# A minibinder against a bacterial helix-turn-helix domain

The target is a helix-turn-helix domain protein from Alphaproteobacteria. Its binding site combines helical residues (Arg20, Pro31 to Thr33, Asp35, Arg36 and Met38 to Asp40) with Lys48 and Val53 on strands and Ser30, Pro46 and Trp55 in loops.

Target sequence: MGTPARHRVLPPPTARLLSRPEAAAYAGVSPTTFDRMMGDGFMPGPKKVYGRVLWDVRALDAAIDCLPGDGMSTEGVDTVSNDWD

The binder is a 79-residue miniprotein that meets this site with its strands, adjoining loops and second helix.

Starting binder sequence: SGKLIIVEAKADGDISEDEAYEIAKKAKKENPDANAGVLVHSNGKYKYFLYDKNGNFLMEEDISKEEYEKIIKDYEAAQ

Predicted structure:
């Protein structure tokens, strides 16, 4: 169980870099809440990796560790008037 | 803690980050403390741009139609 070289077992399919929906789920919030948190500075921005937009799990962890304990899960977003043009 | 505004835009061709920024800037004029998401639909292509409450660019992502529709549904459900 703790013997040498067992760290060569391939990691589980959990990626170190996550898509936006995966990063939100990892943080336990909706994607809309995740976007708000990014804008408010409570979640990190993504990396661009060969044209992909991905979030580093360590950056997510660091941001989560720094969240205040007063509840950040408000989902109230305002609708801007529809200027479809 | 700022709000998030989602604005949809229809385009005839590719829309640049600069064009999306102008849409976000217009939206933020009426809600200066809001974060802004700009969804663009152009010729079967879907993009999502995100700007913080100070107008700084956060991300640009090519997204599927399904993800585009989900962002709209999640935003409308939160209203």

All structures and binding effects here are model predictions, and experiments might show otherwise. Each variant adds one mutation to the best design so far and is compared with it.

## The second helix and the binder's sheet

The first variant has glutamate in place of Ala78, a residue at the end of the binder's second helix that makes no lasting contact with the target. With this swap, the design is predicted to end up a stronger binder. Glu78 hydrogen-bonds to the target's Ser30, rests against Thr32 and forms a salt bridge with Arg36. The longer, acidic side chain probably reaches polar partners that alanine cannot. The mutation is carried forward.

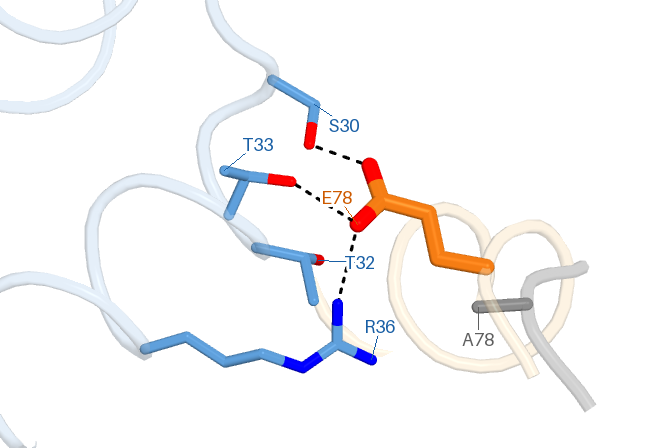
Glutamate (orange) in place of Ala78 (gray) near the target's Ser30, Thr32, Thr33 and Arg36 (blue), with the old binder overlaid on the new pose. The close-ups each come from a single predicted structure, whose polar contacts are dashed; the text goes by what most predictions agree on, which may be fewer bonds.

On the binder's fourth strand, serine goes in place of Glu61, which lies against the target's Val53. Per the model, binding moves neither up nor down. Ser61 still meets Val53, while the binder's Glu67 gains contact with the target's Pro21 and Glu78 loses its hydrogen bond to Ser30. Neither the length nor the charge of glutamate seems essential, but with no gain, Glu61 stays.

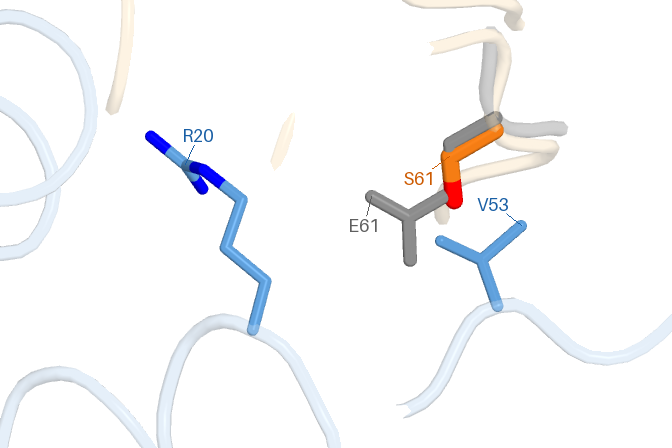
Serine in place of Glu61, with the target's Arg20 and Val53.

Leu50, on the binder's third strand, sits against the target's Asp35 and Met38. The variant with phenylalanine in its place is expected to keep about the same affinity. The ring retains both contacts and adds Gly39, and the binder's Lys53 forms a backbone hydrogen bond with that glycine, though Glu78 lets go of Ser30. A larger hydrophobic group apparently fits without net benefit, and leucine is retained.

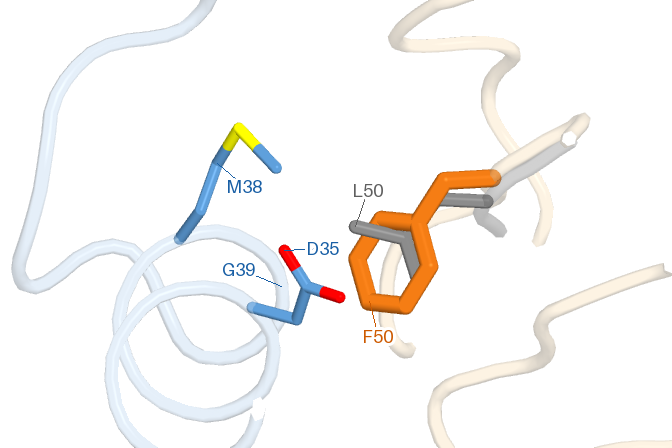
Phenylalanine in place of Leu50, with the target's Asp35, Met38 and Gly39.

Next comes tryptophan in place of Met59, a fourth-strand residue that leans on the target's Pro46 and Trp55. In predicted binding, it is probably indistinguishable from the best design so far. The indole also reaches the target's Arg20, Met38 and Val53, but Arg20 loses its contact with the binder's Tyr48 and its salt bridge with Glu67. These gains and losses may cancel, and the mutation is not kept.

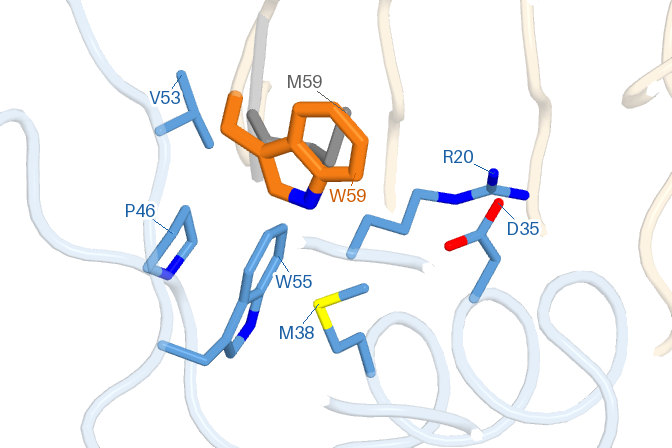
Tryptophan in place of Met59, with the target's Arg20, Asp35, Met38, Pro46, Val53 and Trp55.

Another variant puts asparagine in place of the binder's Tyr48, which lies on the third strand, contacts the target's Arg20 and hydrogen-bonds to Asp35. All told, it is predicted to bind far more weakly. No reliable bound arrangement emerges. Asparagine can form hydrogen bonds, but it probably lacks both the reach and the broad packing surface that tyrosine supplies.

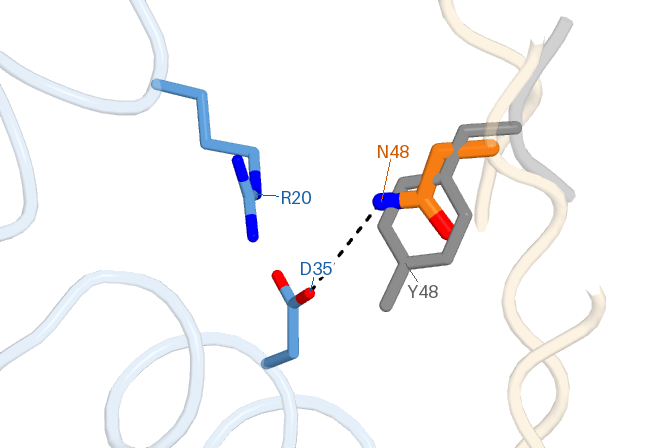
Asparagine in place of Tyr48, with the target's Arg20 and Asp35.

## The fourth strand and its neighbours

Glycine in place of the binder's Glu61 removes the side chain that meets the target's Val53. The predicted result is a large loss of affinity. The complex cannot be placed with any certainty. Since serine is tolerated, the likely problem is having no side chain at all, which gives up the Val53 contact and makes the strand more flexible.

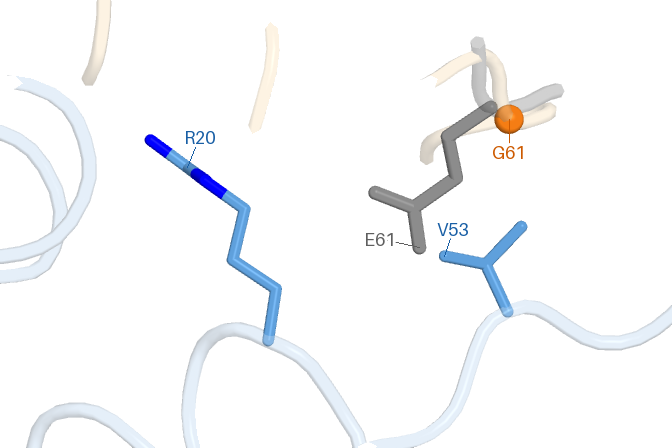
Glycine in place of Glu61, with the target's Arg20 and Val53.

Phenylalanine in place of Glu61 offers the same target valine an aromatic neighbour. This swap leaves a much weaker binder in the prediction. The docking is again uncertain. Although valine is hydrophobic, the space beside it may not accommodate a rigid ring.

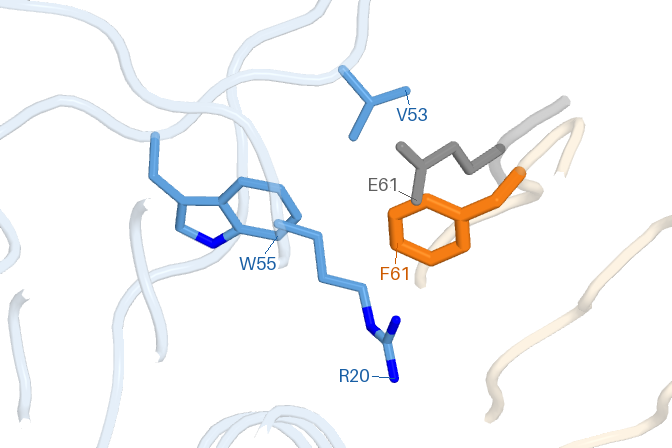
Phenylalanine in place of Glu61, with the target's Arg20, Val53 and Trp55.

With asparagine in place of the binder's Leu50, a polar amide replaces the hydrocarbon against the target's Asp35 and Met38. Modelled binding moves sharply downward. Asn50 keeps only Met38, and the binder shifts, breaking the hydrogen bonds from its Gly2 and Asn35 to the target's Asp40. As both leucine and phenylalanine suit this position, hydrophobic bulk probably helps seat the sheet.

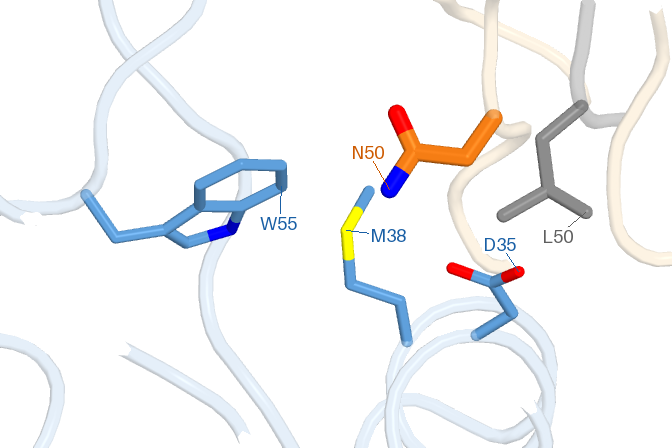
Asparagine in place of Leu50, with the target's Asp35, Met38 and Trp55.

Leu58, on the binder's fourth strand, only grazes the target's Met38, Gly39 and Pro46 in the best design so far. The variant with valine in its place is expected to lose much of its affinity. Val58 brushes Met38, Gly45 and Pro46, but the binder moves and loses the same hydrogen bonds to Asp40. Leucine may act as a spacer that a shorter side chain cannot replace.

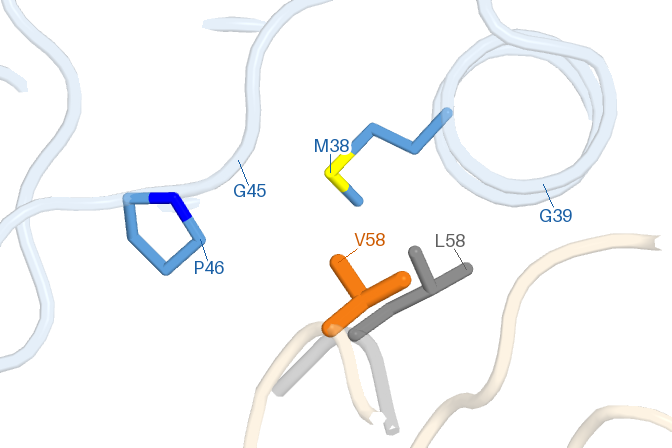
Valine in place of Leu58, with the target's Met38, Gly39, Gly45 and Pro46.

Further along the strand is phenylalanine in place of Glu60, which has only glancing contact with the target's Lys48 and Val53. The model marks this variant as probably far looser than the best design so far. It yields no dependable pose. Losing an acid near the target's lysine could contribute, but such faint contacts do not explain so large an effect.

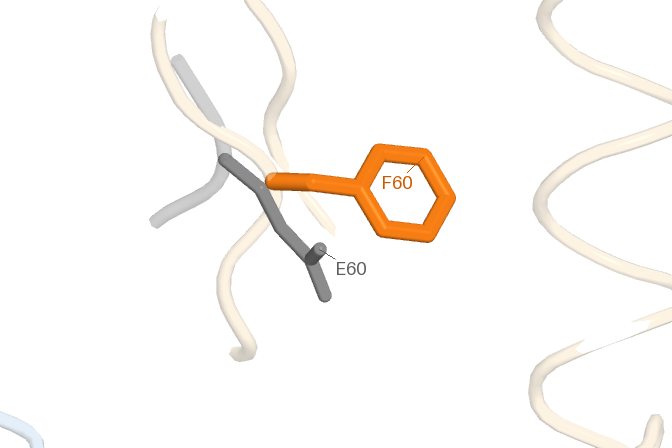
Phenylalanine in place of Glu60, with no target residue close enough to draw.

Tryptophan in place of the binder's Glu61 brings the largest side chain to the contact with the target's Val53. Overall, the variant binds much more weakly in the model. Its position on the target is unresolved. Together with phenylalanine, this suggests limited room for aromatic rings here.

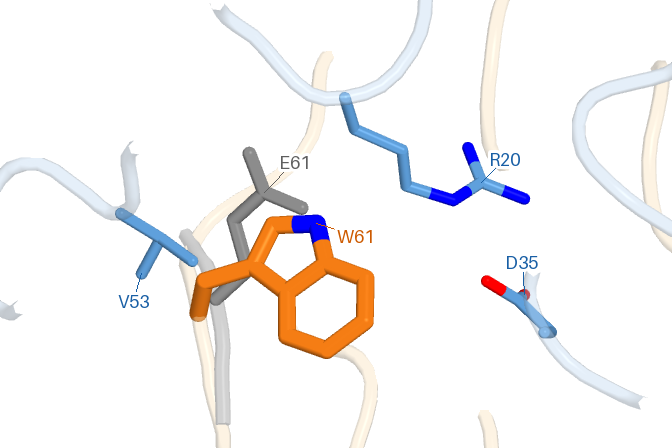
Tryptophan in place of Glu61, with the target's Arg20, Asp35 and Val53.

Lysine in place of Glu61 reverses the binder's charge beside the target's Val53. The prediction is a steep loss of affinity. No trustworthy complex is found. Because neutral serine is tolerated, the missing negative charge is unlikely to be the whole cause. A long, positive side chain may instead be repelled by the target's nearby Arg20.

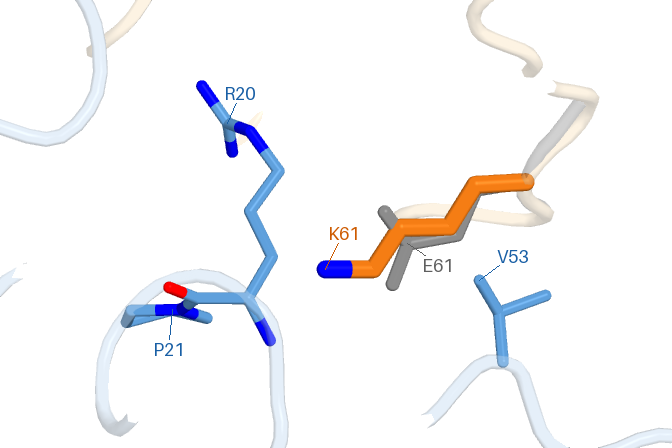
Lysine in place of Glu61 near the target's Arg20, Pro21 and Val53, with the variant overlaid on the earlier pose.

In the loop after the binder's third strand, Asp52 rests on the target's Gly39. Put glutamate in its place and the binder is predicted to end up far weaker. Glu52 only skims Met38 and Gly39, although the binder's Lys53 gains a backbone hydrogen bond with Gly39. The charge is unchanged, so the extra methylene probably spoils a close fit or alters the loop's shape.

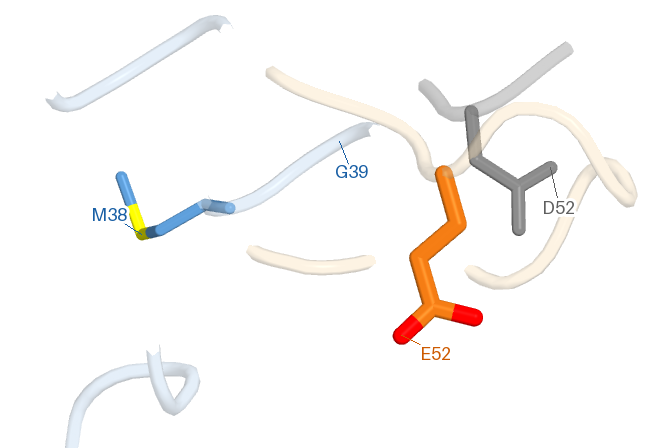
Glutamate in place of Asp52, with the target's Met38 and Gly39.

Serine in place of the binder's Leu58 puts a small polar group where leucine lightly meets the target's Met38, Gly39 and Pro46. By the model's account, binding falls a long way. Ser58 contacts Pro46, and the binder slides into a pose that pairs its Glu17 with the target's Lys48 but loses the Gly2 and Asn35 hydrogen bonds to Asp40. As with valine, shortening this side chain seems to unseat the binder.

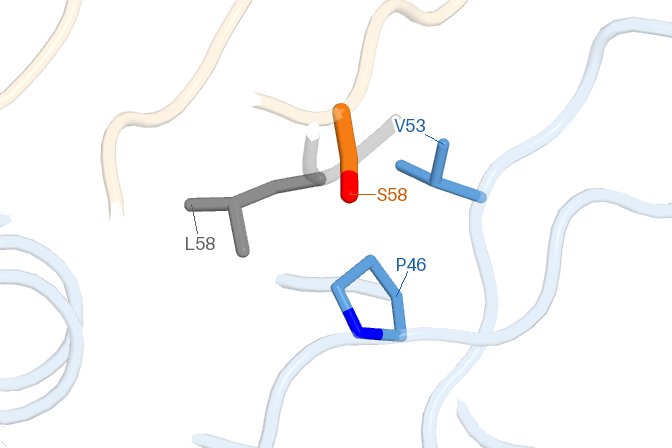
Serine in place of Leu58 near the target's Pro46 and Val53, with the old binder overlaid on the new pose.

## The binder's helices and the sheet edge

Tyr21, in the binder's first helix, has no persistent contact with the target. The variant with methionine in its place is predicted to gain affinity. Met21 also stays clear of the target, and the only new contact is between the binder's Leu4 and the target's Thr32. A change in the binder's internal packing is possible, but the contacts leave the cause open. Met21 joins Glu78 in the best design so far.

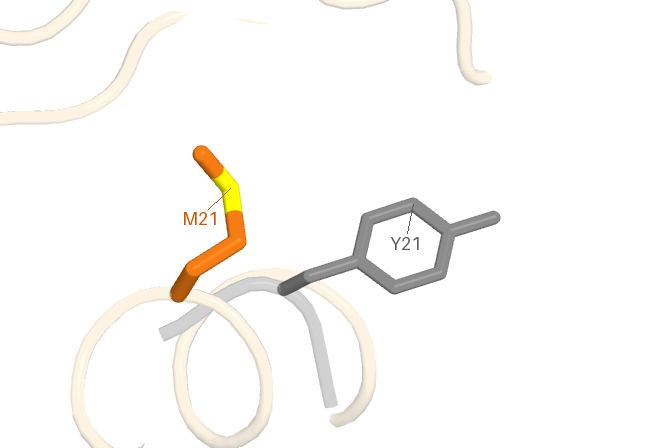
Methionine in place of Tyr21, with the old binder overlaid on the new pose and no target residue close enough to draw.

Back on the fourth strand, tyrosine goes in place of Met59, the binder's contact with the target's Pro46 and Trp55. Its predicted binding is probably looser than that of the best design so far. Tyr59 keeps both partners and adds Met38 and Val53. Bulk alone is an unlikely cause, since tryptophan is tolerated. The hydroxyl may sit poorly among these nonpolar residues, and methionine stays.

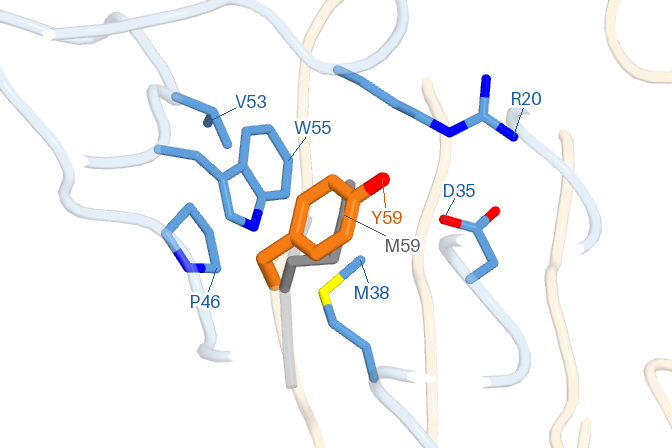
Tyrosine in place of Met59, with the target's Arg20, Asp35, Met38, Pro46, Val53 and Trp55.

In the binder's second helix, glycine in place of Lys70 removes a side chain that just reaches the target's Pro31. On balance, the variant is computed to bind more weakly. Gly70 makes no sustained target contact. Glycine also tends to destabilize helices, and this one carries the interface residues Glu67, Ile71 and Glu78.

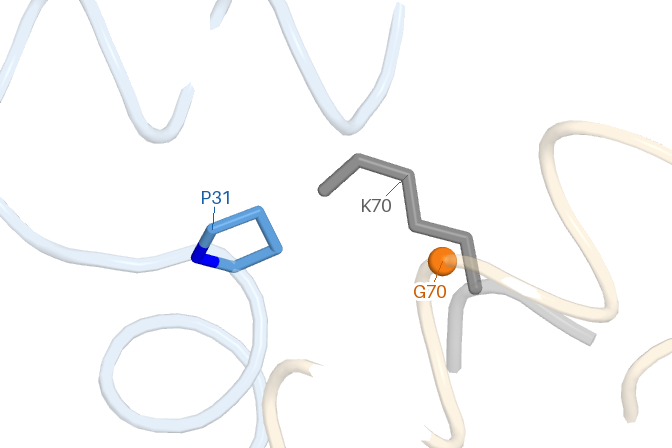
Glycine in place of Lys70, with the target's Pro31.

Leucine in place of Lys28 alters a position in the binder's first helix with no regular target contact. The predicted outcome is a loss of affinity. Leu28 does not engage the target either, while the binder's Gly2 gains a backbone hydrogen bond to the target's Arg36 and Met59 meets Arg20. These contacts do not account for the decline, and lysine stays.

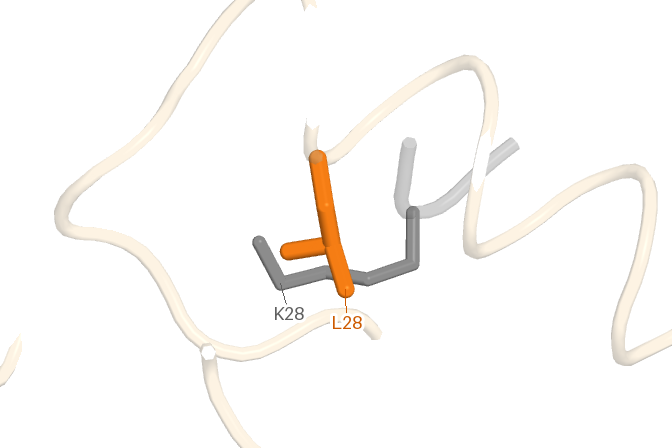
Leucine in place of Lys28, with the old binder overlaid on the new pose and no target residue close enough to draw.

## The whole interface

The best design overall has glutamate in place of Ala78 and methionine in place of Tyr21. It is predicted to bind far better than the starting design, with a confidently modelled interface. In this complex Glu78 keeps its contacts with the target's Ser30 and Thr32, though the salt bridge with Arg36 is no longer evident.

Final binder sequence: SGKLIIVEAKADGDISEDEAMEIAKKAKKENPDANAGVLVHSNGKYKYFLYDKNGNFLMEEDISKEEYEKIIKDYEAEQ

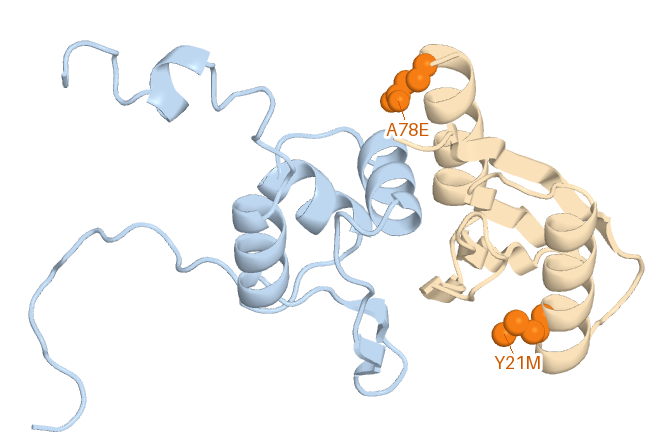
The final complex, with the target in pale blue, the binder in pale orange and the side chains that differ from the start as orange spheres.

## What the target asks of a binder

The predictions favor a sheet that presents tyrosine at binder position 48 to the target's Asp35, a large hydrophobic residue at 50 and leucine at 58 to Met38, and methionine or tryptophan at 59 to Pro46 and Trp55. Position 61, beside the target's Val53, accepts glutamate or serine, and the short Asp52 suits the approach to Gly39.

Around this centre, the binder's Gly2 and Asn35 hydrogen-bond to the target's Asp40, Glu67 and Ile71 engage Arg20, and glutamate at 78 reaches Ser30 and Thr32. Methionine at binder position 21 is favored for reasons that remain unclear.

The predictions disfavor asparagine at binder positions 48 and 50, a longer acid at 52, shorter residues at 58, tyrosine at 59, and glycine, lysine or aromatic rings at 61. They also favor keeping Lys28, Glu60 and Lys70 over the replacements tried, despite their scant contact with the target. Extra contacts alone do not ensure better predicted binding, and every variant that shifts the binder and breaks the Gly2 and Asn35 bonds to Asp40 fares much worse.